# Mutational analysis of a nanobody designed against a PRC-barrel protein

The target was a PRC-barrel domain-containing protein from Myxococcaceae.

Target sequence: MFNPADIQKGMTTRDRDGENLGSILSVDAAGFLLEKGQFFPRDYRVSFSEVTDIDGDDVYLREDLASLPGVRPDVLAARGALPRPAPLRHDLTGALGASSGDWDG

Starting nanobody, numbered sequentially rather than by an antibody scheme: QVQLVESGGGLVQVGGSLRLSCVVSGSYPSNPPMGWYRQAPGKRREMVADIRKSGKTNYAGSVKGRFTISRDNAKKTSYLQMNNVKPEDTGVYYCRLFSKDSYWGQGTQVTVSS

Backbone model:
């Protein structure tokens, strides 16, 4: 229940459980880019299809942190989670709506 | 710079009620989500309840219907009303602020006696 046009630079993105994933650096037609923070090795792309809600200046994602592709291995290890390999675009037809959109590779 | 001060813990009889409070002090840019977690001896810390900026709430199944989280954004305070407490509610209760980094309170002991 949200309008993607309401997602703006400077808003906070959170995982399903409220973990702060970082601030939005830029927004384009398919999604947005998160500033590199403590959980990812570089700026992190999110597709609008990953978003479940907007609450004030907070944008919430469907997945919890441990289930997101590309989380730094040391972060997962500190949380008792095993690294998850990112799905390949060509191998997972339905996965194009998760993260790392089809326009970025 | 951000500090969370919990209060209201103590001894309570089975079936009784207790209200925990968490006052946030310091400078932070918005009303981030707040939560309450608990840890019983020998167990991992678990979510009890959390509350978003808008007032939307989530509860662990074991406390739903008995506990109520609320917030007063003007006072920078979160409340956990614990009703009809059970022995399994015994543990250290922690307040959490979901800012850029999570901030935690020192914990307050809740002990449910029969």
């Amino acid at each position: 229940m949200f309008n993607p046009a309401d997602i703006q630079k400077g808003m906070t993105t959170r995982d399903r459980d409220g973990e702060n994933l970082g601030s939005i650096l830029s927004v384009d037609a398919a999604g947005f880019l998160l500033e590199k923070g403590q959980f990812f090795p570089r700026d992190y792309r999110v597709s609008f299809s990953e978003v479940t809600d907007i609450d004030g200046d907070d944008v919430y994602l469907r997945e919890d942190l441990a289930s997101l592709p590309g989380v730094r291995p040391d972060v997962l290890a500190a949380r008792g989670a095993l690294p998850r390999p990112a799905p390949l675009r060509h191998d997972l037809t339905g996965a194009l709506g998760a993260s790392s959109g089809d326009w970025d590779g | 710079q951000v500090q969370l001060v919990e209060s209201g813990g103590g001894l309570v009889q089975v079936g009784g009620s207790l209200r925990l409070s968490c006052v946030v002090s310091g400078s932070y840019p918005s009303n981030p989500p707040m939560g309450w977690y608990r840890q019983a001896p020998g167990k991992r810390r678990e979510m009890v309840a959390d509350i978003r900026k808008s007032g939307k709430t989530n509860y662990a199944g074991s406390v739903k219907g008995r506990f109520t989280i609320s917030r007063d954004n003007a006072k920078k305070t979160s409340y956990l009303q614990m009703n009809n407490v059970k022995p399994e509610d015994t543990g250290v209760y922690y307040c959490r602020l979901f800012s850029k980094d999570s901030y935690w309170g020192q914990g307050t002991q809740v002990t449910v006696s029969s």

All structures and effects on binding described here were computed, and none was measured.

## CDR2 and the base of CDR3

The first design changed lysine 53 to arginine in the binder's CDR2, where the lysine only grazed the target stretch from Asp55 to Asp58. For binding, the mutation was predicted to be detrimental. The complex could no longer be modelled with confidence, although the charge was conserved, and the lysine's faint contacts did not explain why.

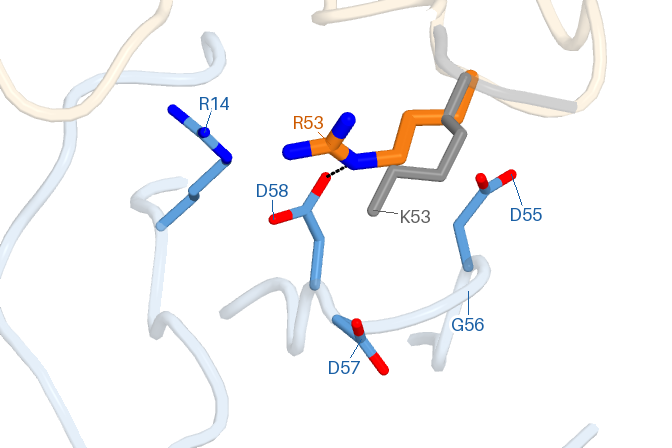
Lysine 53 to arginine near target Arg14 and Asp55 to Asp58, with the old side chain gray, the new one orange and target residues blue. Throughout, dashed lines are the polar contacts of just the one model drawn; a bond that most other predictions lack is treated as absent in the text.

The next design changed arginine 96 to isoleucine in CDR3, where the arginine formed a salt bridge with target Glu19. The predicted hold on the target became tighter, and this design became the running best. Ile96 made no stable contact itself, but the binder shifted. Its Arg45 hydrogen-bonded to the backbone of target Arg79, its Met47 and Asp50 approached target Asp17, and its Ser54 lost a backbone hydrogen bond to target Asp55. The benefit probably came from this repositioning, despite the like charges it brought together.

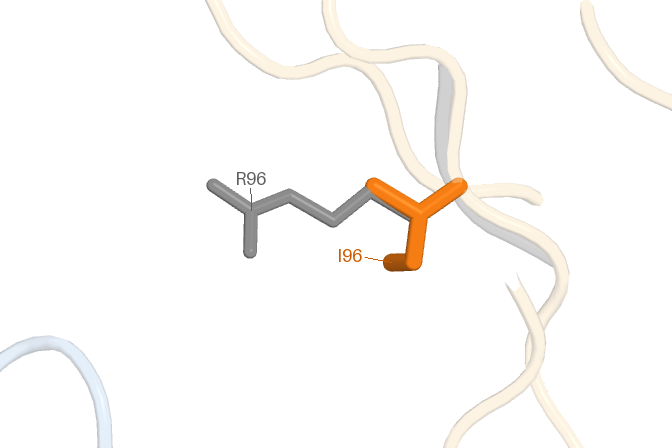
Arginine 96 to isoleucine, with the two binders superposed and no target residue near enough to draw.

Binder Ser102, also in CDR3, hydrogen-bonded to target Glu19. With serine 102 to threonine, predicted affinity seemed about the same as that of the running best, and serine was kept. Threonine preserved the bond and added packing against Glu19, while binder Trp104 lost contact with target Pro83. Either hydroxyl side chain apparently served.

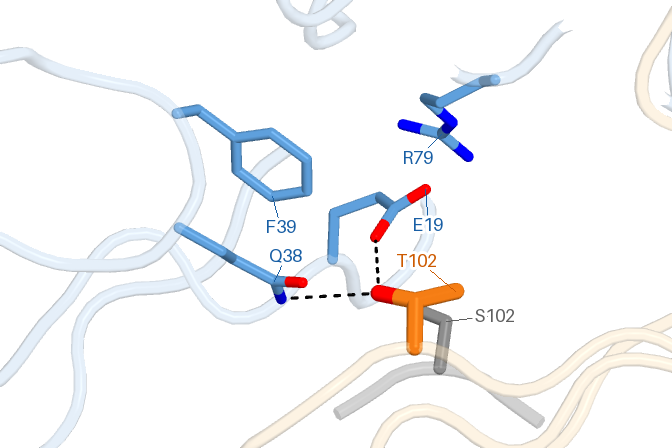
Serine 102 to threonine beside target Glu19, Gln38, Phe39 and Arg79.

## Target Arg14 and the adjoining loop

In CDR1, proline 33 to tryptophan replaced a residue that packed against target Arg14 and Gly18. The mutation was classed as affinity-reducing in the prediction and was discarded. Tryptophan reached target Asp17 and Tyr60 as well, but the binder moved. Its Arg52 and Ser102 gained hydrogen bonds to target Tyr60 and Gln38, respectively, while its Asp50 and Asn58 lost touch with Asp17. The large ring probably could not fit without displacing its neighbours.

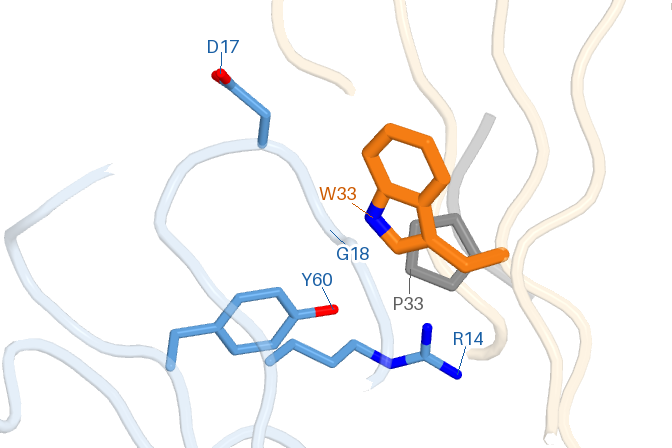
Proline 33 to tryptophan beside target Arg14, Asp17, Gly18 and Tyr60.

Serine 99 to glycine removed a CDR3 side chain that lay only loosely against target Arg14 and Asn20. Relative to the running best, the computed outcome was a wash, so serine stayed. Gly99 formed a backbone hydrogen bond to Asn20, while binder Arg45 lost its bond to target Arg79 and binder Trp104 left target Pro83. These changes may have offset one another.

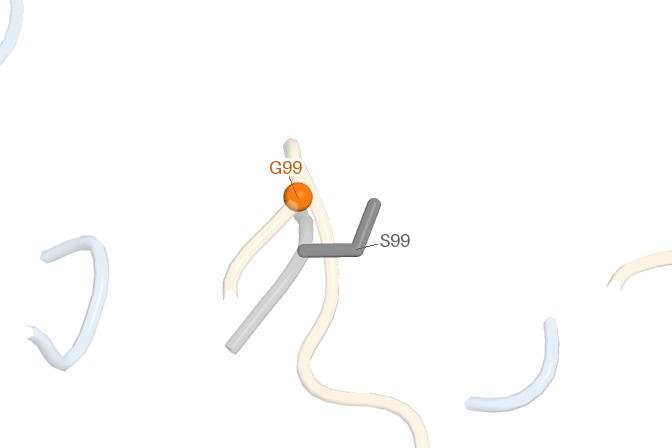
Serine 99 to glycine, with no target residue near enough to draw.

Binder Phe98 made a backbone hydrogen bond to target Arg14 and rested on Gly18 and Glu19. The design carrying phenylalanine 98 to methionine was predicted to outperform the running best, and replaced it. Methionine kept these contacts and extended to target Asp17, although binder Trp104 lost its packing on target Pro83. A flexible, uncharged chain may have followed the loop more closely than a rigid ring.

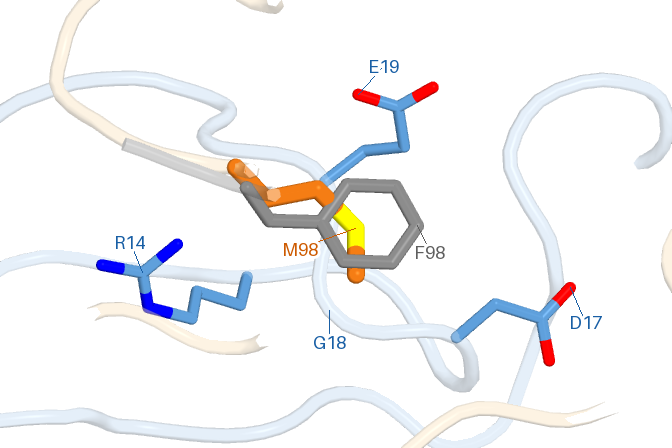
Phenylalanine 98 to methionine against target Arg14, Asp17, Gly18 and Glu19.

## CDR2 and CDR1 along the target's strands

Two CDR2 mutations were made together, aspartate 50 to asparagine and serine 54 to aspartate. Binder Asp50 lay against the like-charged target Asp17, and Ser54 hydrogen-bonded to target Asp55. The pair was predicted to be neutral for binding and was not retained. Asn50 hydrogen-bonded to Asp17, while binder Asn58 switched from Asp17 to the backbone of target Arg16. Asp54 made a backbone bond to Asp55 but placed a negative charge near target Asp53 and Asp55. One repulsion may have been exchanged for another, though neither mutation was tested alone.

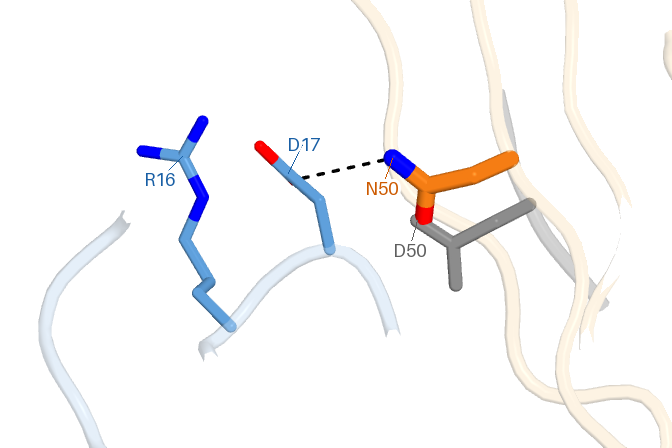
Aspartate 50 to asparagine beside target Arg16 and Asp17.

Binder Arg52 formed salt bridges with target Asp53 and Asp55 and packed against Asp55 and Tyr60. With arginine 52 to lysine, the modelled hold became much looser, and arginine was kept. Lysine preserved the packing but bridged only Asp53, and a new salt bridge between binder Lys53 and target Asp58 did not compensate. Arginine's broad guanidinium group probably engaged both carboxylates in a way that a single amine could not.

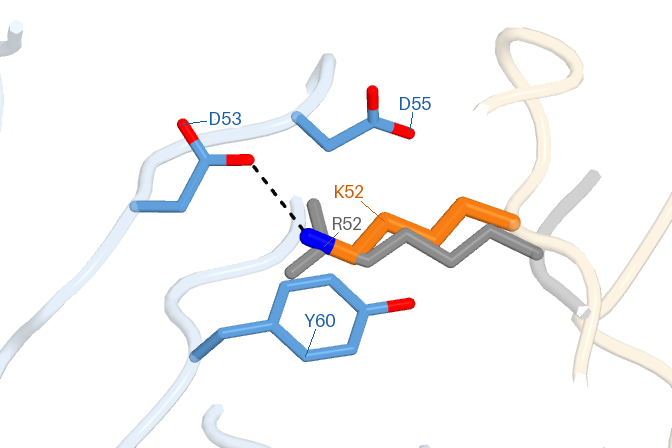
Arginine 52 to lysine facing target Asp53, Asp55 and Tyr60.

Proline 33 to asparagine altered the CDR1 residue that now rested on target Arg14 alone. Predicted affinity appeared far lower than that of the running best, which stood. Asn33 hydrogen-bonded to target Tyr60 but no longer packed on Arg14. The polar contact seemed a poor substitute for proline's compact ring, which may also have steadied the loop.

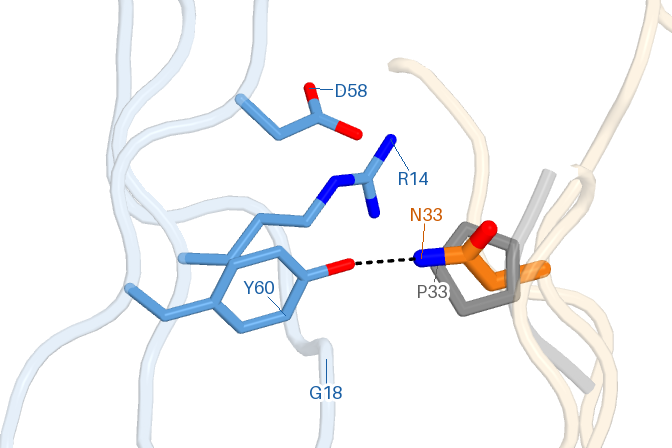
Proline 33 to asparagine near target Arg14, Gly18, Asp58 and Tyr60.

Arginine 52 to isoleucine placed a branched hydrocarbon where the binder had engaged target Asp53, Asp55 and Tyr60. The prediction classed it as strongly affinity-reducing, and it was dropped. No reliable binding arrangement emerged, presumably because isoleucine offered neither the reach nor the charge to pair with the aspartates.

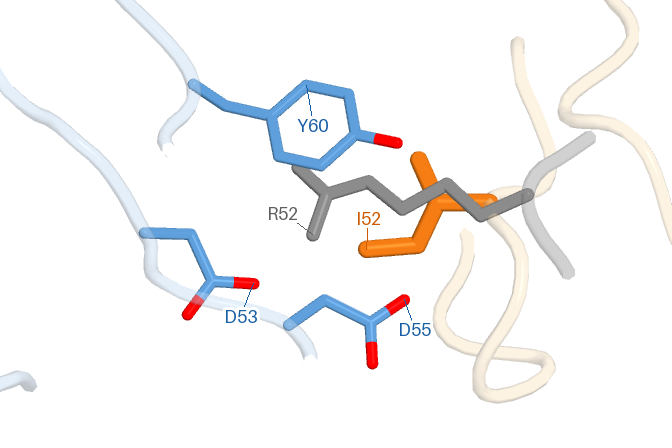
Arginine 52 to isoleucine near target Asp53, Asp55 and Tyr60.

Proline 33 to lysine again replaced the binder's ring against target Arg14. Compared with the running best, the computed outcome was a large loss, and proline remained. The binder's placement became uncertain. Beyond giving up the compact ring, lysine would have brought a positive charge close to the arginine.

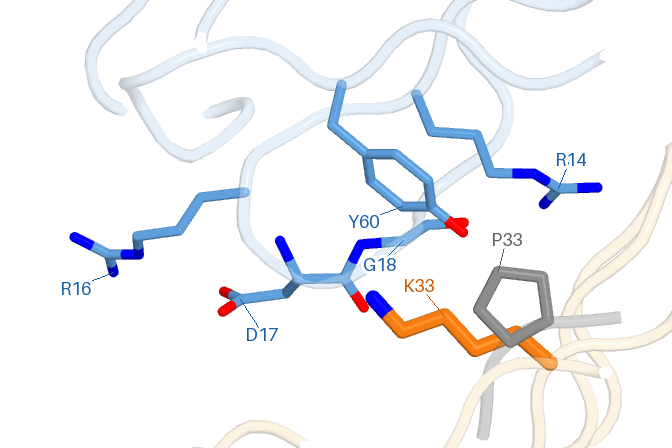
Proline 33 to lysine near target Arg14, Arg16, Asp17, Gly18 and Tyr60.

Binder Lys56 in CDR2 formed a second salt bridge to target Asp53. The design carrying lysine 56 to threonine was predicted to underperform the running best and was set aside. Threonine merely brushed target Asp55, and the binder shifted, suggesting that the long, positive side chain had helped to anchor CDR2.

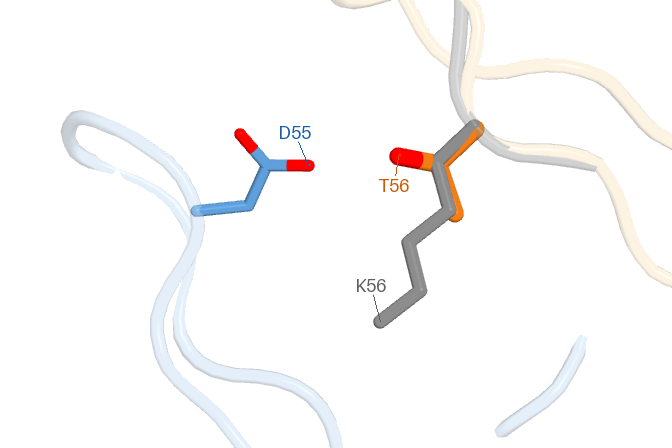
Lysine 56 to threonine near target Asp55, with the two binders superposed.

## The CDR3 and CDR1 contacts around target Arg14

Methionine 98 to glutamate altered the binder residue that lay across target Asp17, Gly18 and Glu19 and bonded to Arg14 through its backbone. For binding, it was predicted to be severely detrimental, and methionine was kept. No dependable complex was obtained. A carboxylate was probably repelled by this acidic loop, which had accommodated both uncharged side chains.

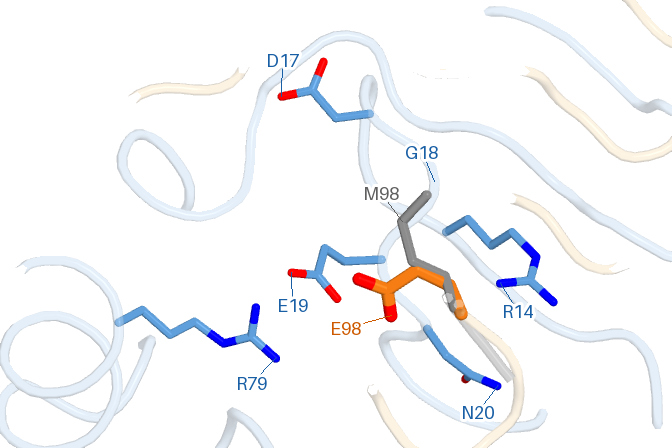
Methionine 98 to glutamate, superposed on the earlier complex near target Arg14, Asp17 to Asn20 and Arg79.

The next design combined proline 32 to aspartate with serine 99 to alanine. Binder Pro32 had no lasting target contact, while Ser99 by now made a backbone hydrogen bond to target Asn20. The predicted hold became tighter, and both mutations entered the running best. Asp32 formed a salt bridge with target Arg14 and Ala99 kept the backbone bond, while binder Arg52 lost its packing on target Asp55 but retained both salt bridges. The new charge pair was a plausible cause, but the two contributions were not separated.

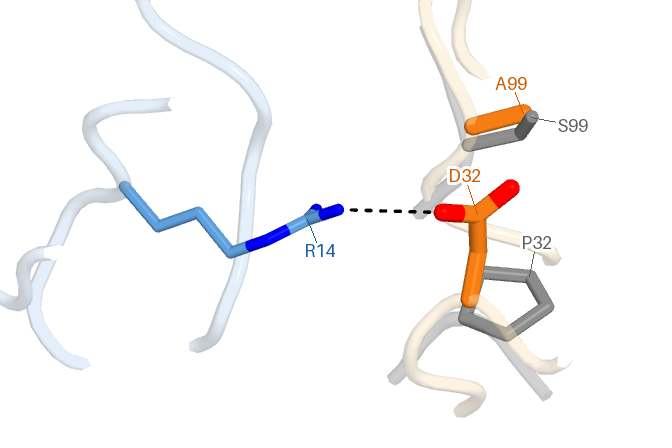
Proline 32 to aspartate and serine 99 to alanine, with target Arg14 drawn.

## The target's aspartate pair and the neighbouring surface

Arginine 52 to tryptophan put an aromatic ring in place of the binder side chain that bridged target Asp53 and Asp55 and lay on Tyr60. Predicted affinity appeared far below that of the running best, and the mutation was rejected. The model found no convincing placement. Any aromatic packing on offer apparently could not replace the salt bridges.

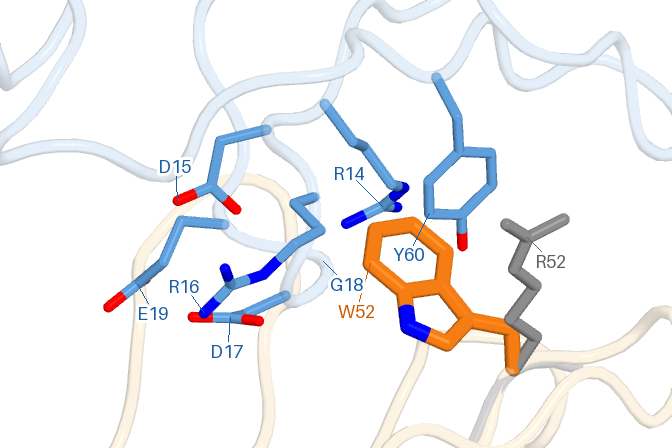
Arginine 52 to tryptophan, superposed on the earlier complex near target Arg14 to Glu19 and Tyr60.

Aspartate 32 to asparagine was then paired with arginine 52 to glutamine. These binder residues had formed salt bridges with target Arg14 and with the two aspartates, respectively. The design was classed as strongly affinity-reducing in the prediction, and neither mutation was kept. The complex was poorly defined, plausibly because two points of electrostatic attraction were removed at once.

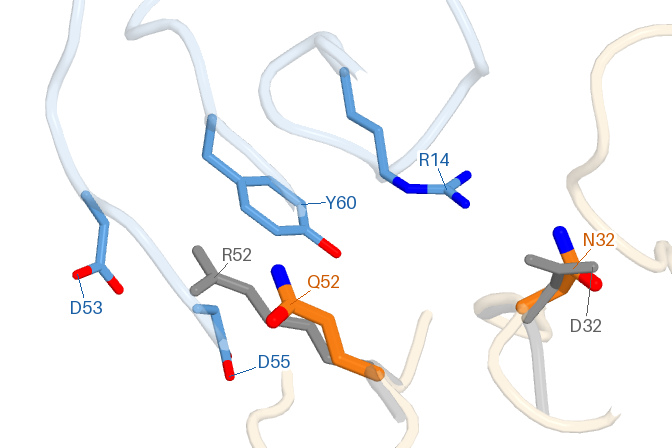
Aspartate 32 to asparagine and arginine 52 to glutamine, superposed on the earlier complex near target Arg14, Asp53, Asp55 and Tyr60.

Arginine 52 to glutamine was also made alone, at the same contact with target Asp53, Asp55 and Tyr60. Against the running best, the computed outcome was a large loss, and arginine stayed. Gln52 still packed on Tyr60 but formed neither salt bridge, and binder Asn58 moved from target Asp17 to the backbone of Arg16. This mutation was thus sufficient for a steep predicted decline, leaving the cost of neutralising binder Asp32 unresolved.

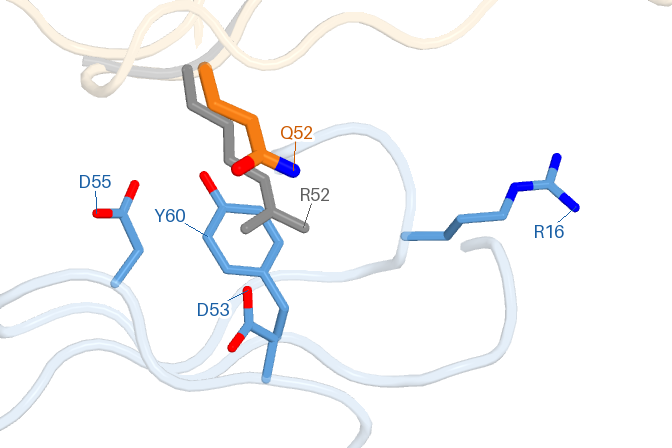
Arginine 52 to glutamine near target Arg16, Asp53, Asp55 and Tyr60.

Lysine 56 to glutamate reversed the charge of a binder residue paired with target Asp53. This design was predicted to underperform the running best by a wide margin and was discarded. It gave no trustworthy binding geometry. The decline exceeded that seen with threonine, consistent with repulsion being added to the loss of a salt bridge.

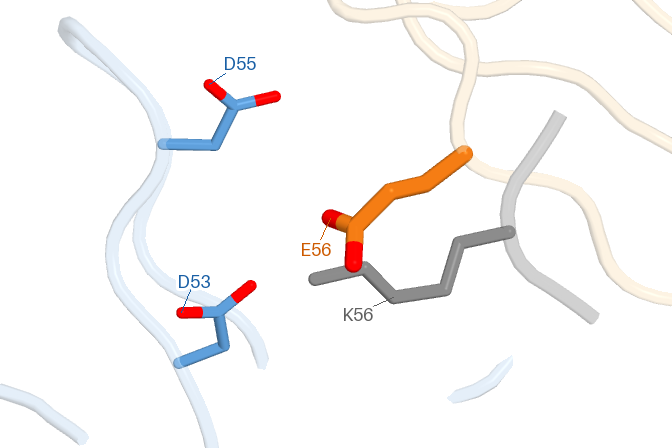
Lysine 56 to glutamate facing target Asp53 and Asp55.

Proline 33 to tryptophan was revisited together with aspartate 50 to histidine. Binder Pro33 packed on target Arg14, and Asp50 lay against target Asp17. The combination was predicted to be highly detrimental to binding and was not adopted. The binder could not be placed reliably. Both larger side chains may have crowded the interface, but although tryptophan had been unfavourable in an earlier background, histidine's share was unknown.

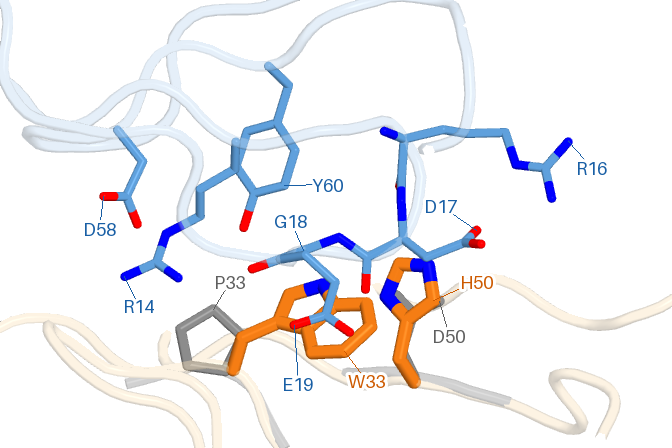
Proline 33 to tryptophan and aspartate 50 to histidine, superposed on the earlier complex near target Arg14, Arg16 to Glu19, Asp58 and Tyr60.

## What the target asks of a binder

The best design overall carried proline 32 to aspartate, arginine 96 to isoleucine, phenylalanine 98 to methionine and serine 99 to alanine. Its interface was modelled with confidence, and it was predicted to bind far better than the starting nanobody.

Final sequence: QVQLVESGGGLVQVGGSLRLSCVVSGSYPSNDPMGWYRQAPGKRREMVADIRKSGKTNYAGSVKGRFTISRDNAKKTSYLQMNNVKPEDTGVYYCILMAKDSYWGQGTQVTVSS

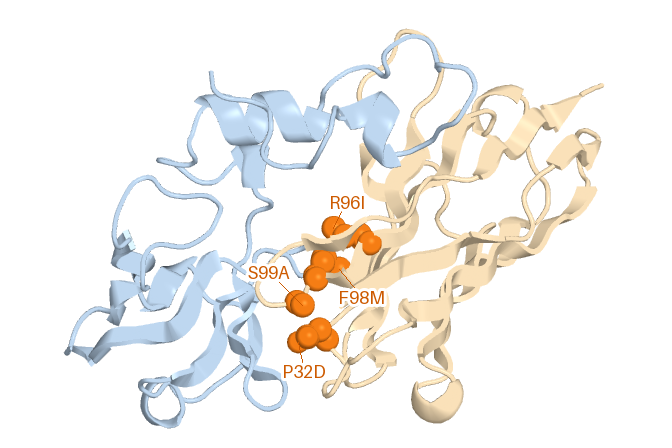
The final complex, with the target pale blue, the binder pale orange and side chains that differ from the start as orange spheres.

The predictions favoured positive charge opposite target Asp53 and Asp55, supplied by binder Arg52 and Lys56. No tested replacement for Arg52 sufficed, even lysine. At target Arg14 they favoured compact packing from binder Pro33, and the best design added an acidic partner at position 32. The target loop from Asp17 to Glu19 suited an uncharged, flexible side chain at binder position 98, while position 96 did better with isoleucine than with a salt-bridging arginine.

Small residues were tolerated at binder position 99, which bonded to target Asn20 through its backbone, and either serine or threonine served at 102 beside target Glu19. Binder Ser54 and Asn58 added hydrogen bonds to target Asp55 and Asp17, and framework residues Arg44, Arg45 and Met47 contacted target Gly80, Arg79 and Asp17, respectively.

The predictions disfavoured negative charge at binder positions 56 and 98, bulky, polar or charged replacements for Pro33, and arginine at 53. Additional contacts were of little predicted value when they came at the expense of the central charge pairs or the close fit around target Arg14.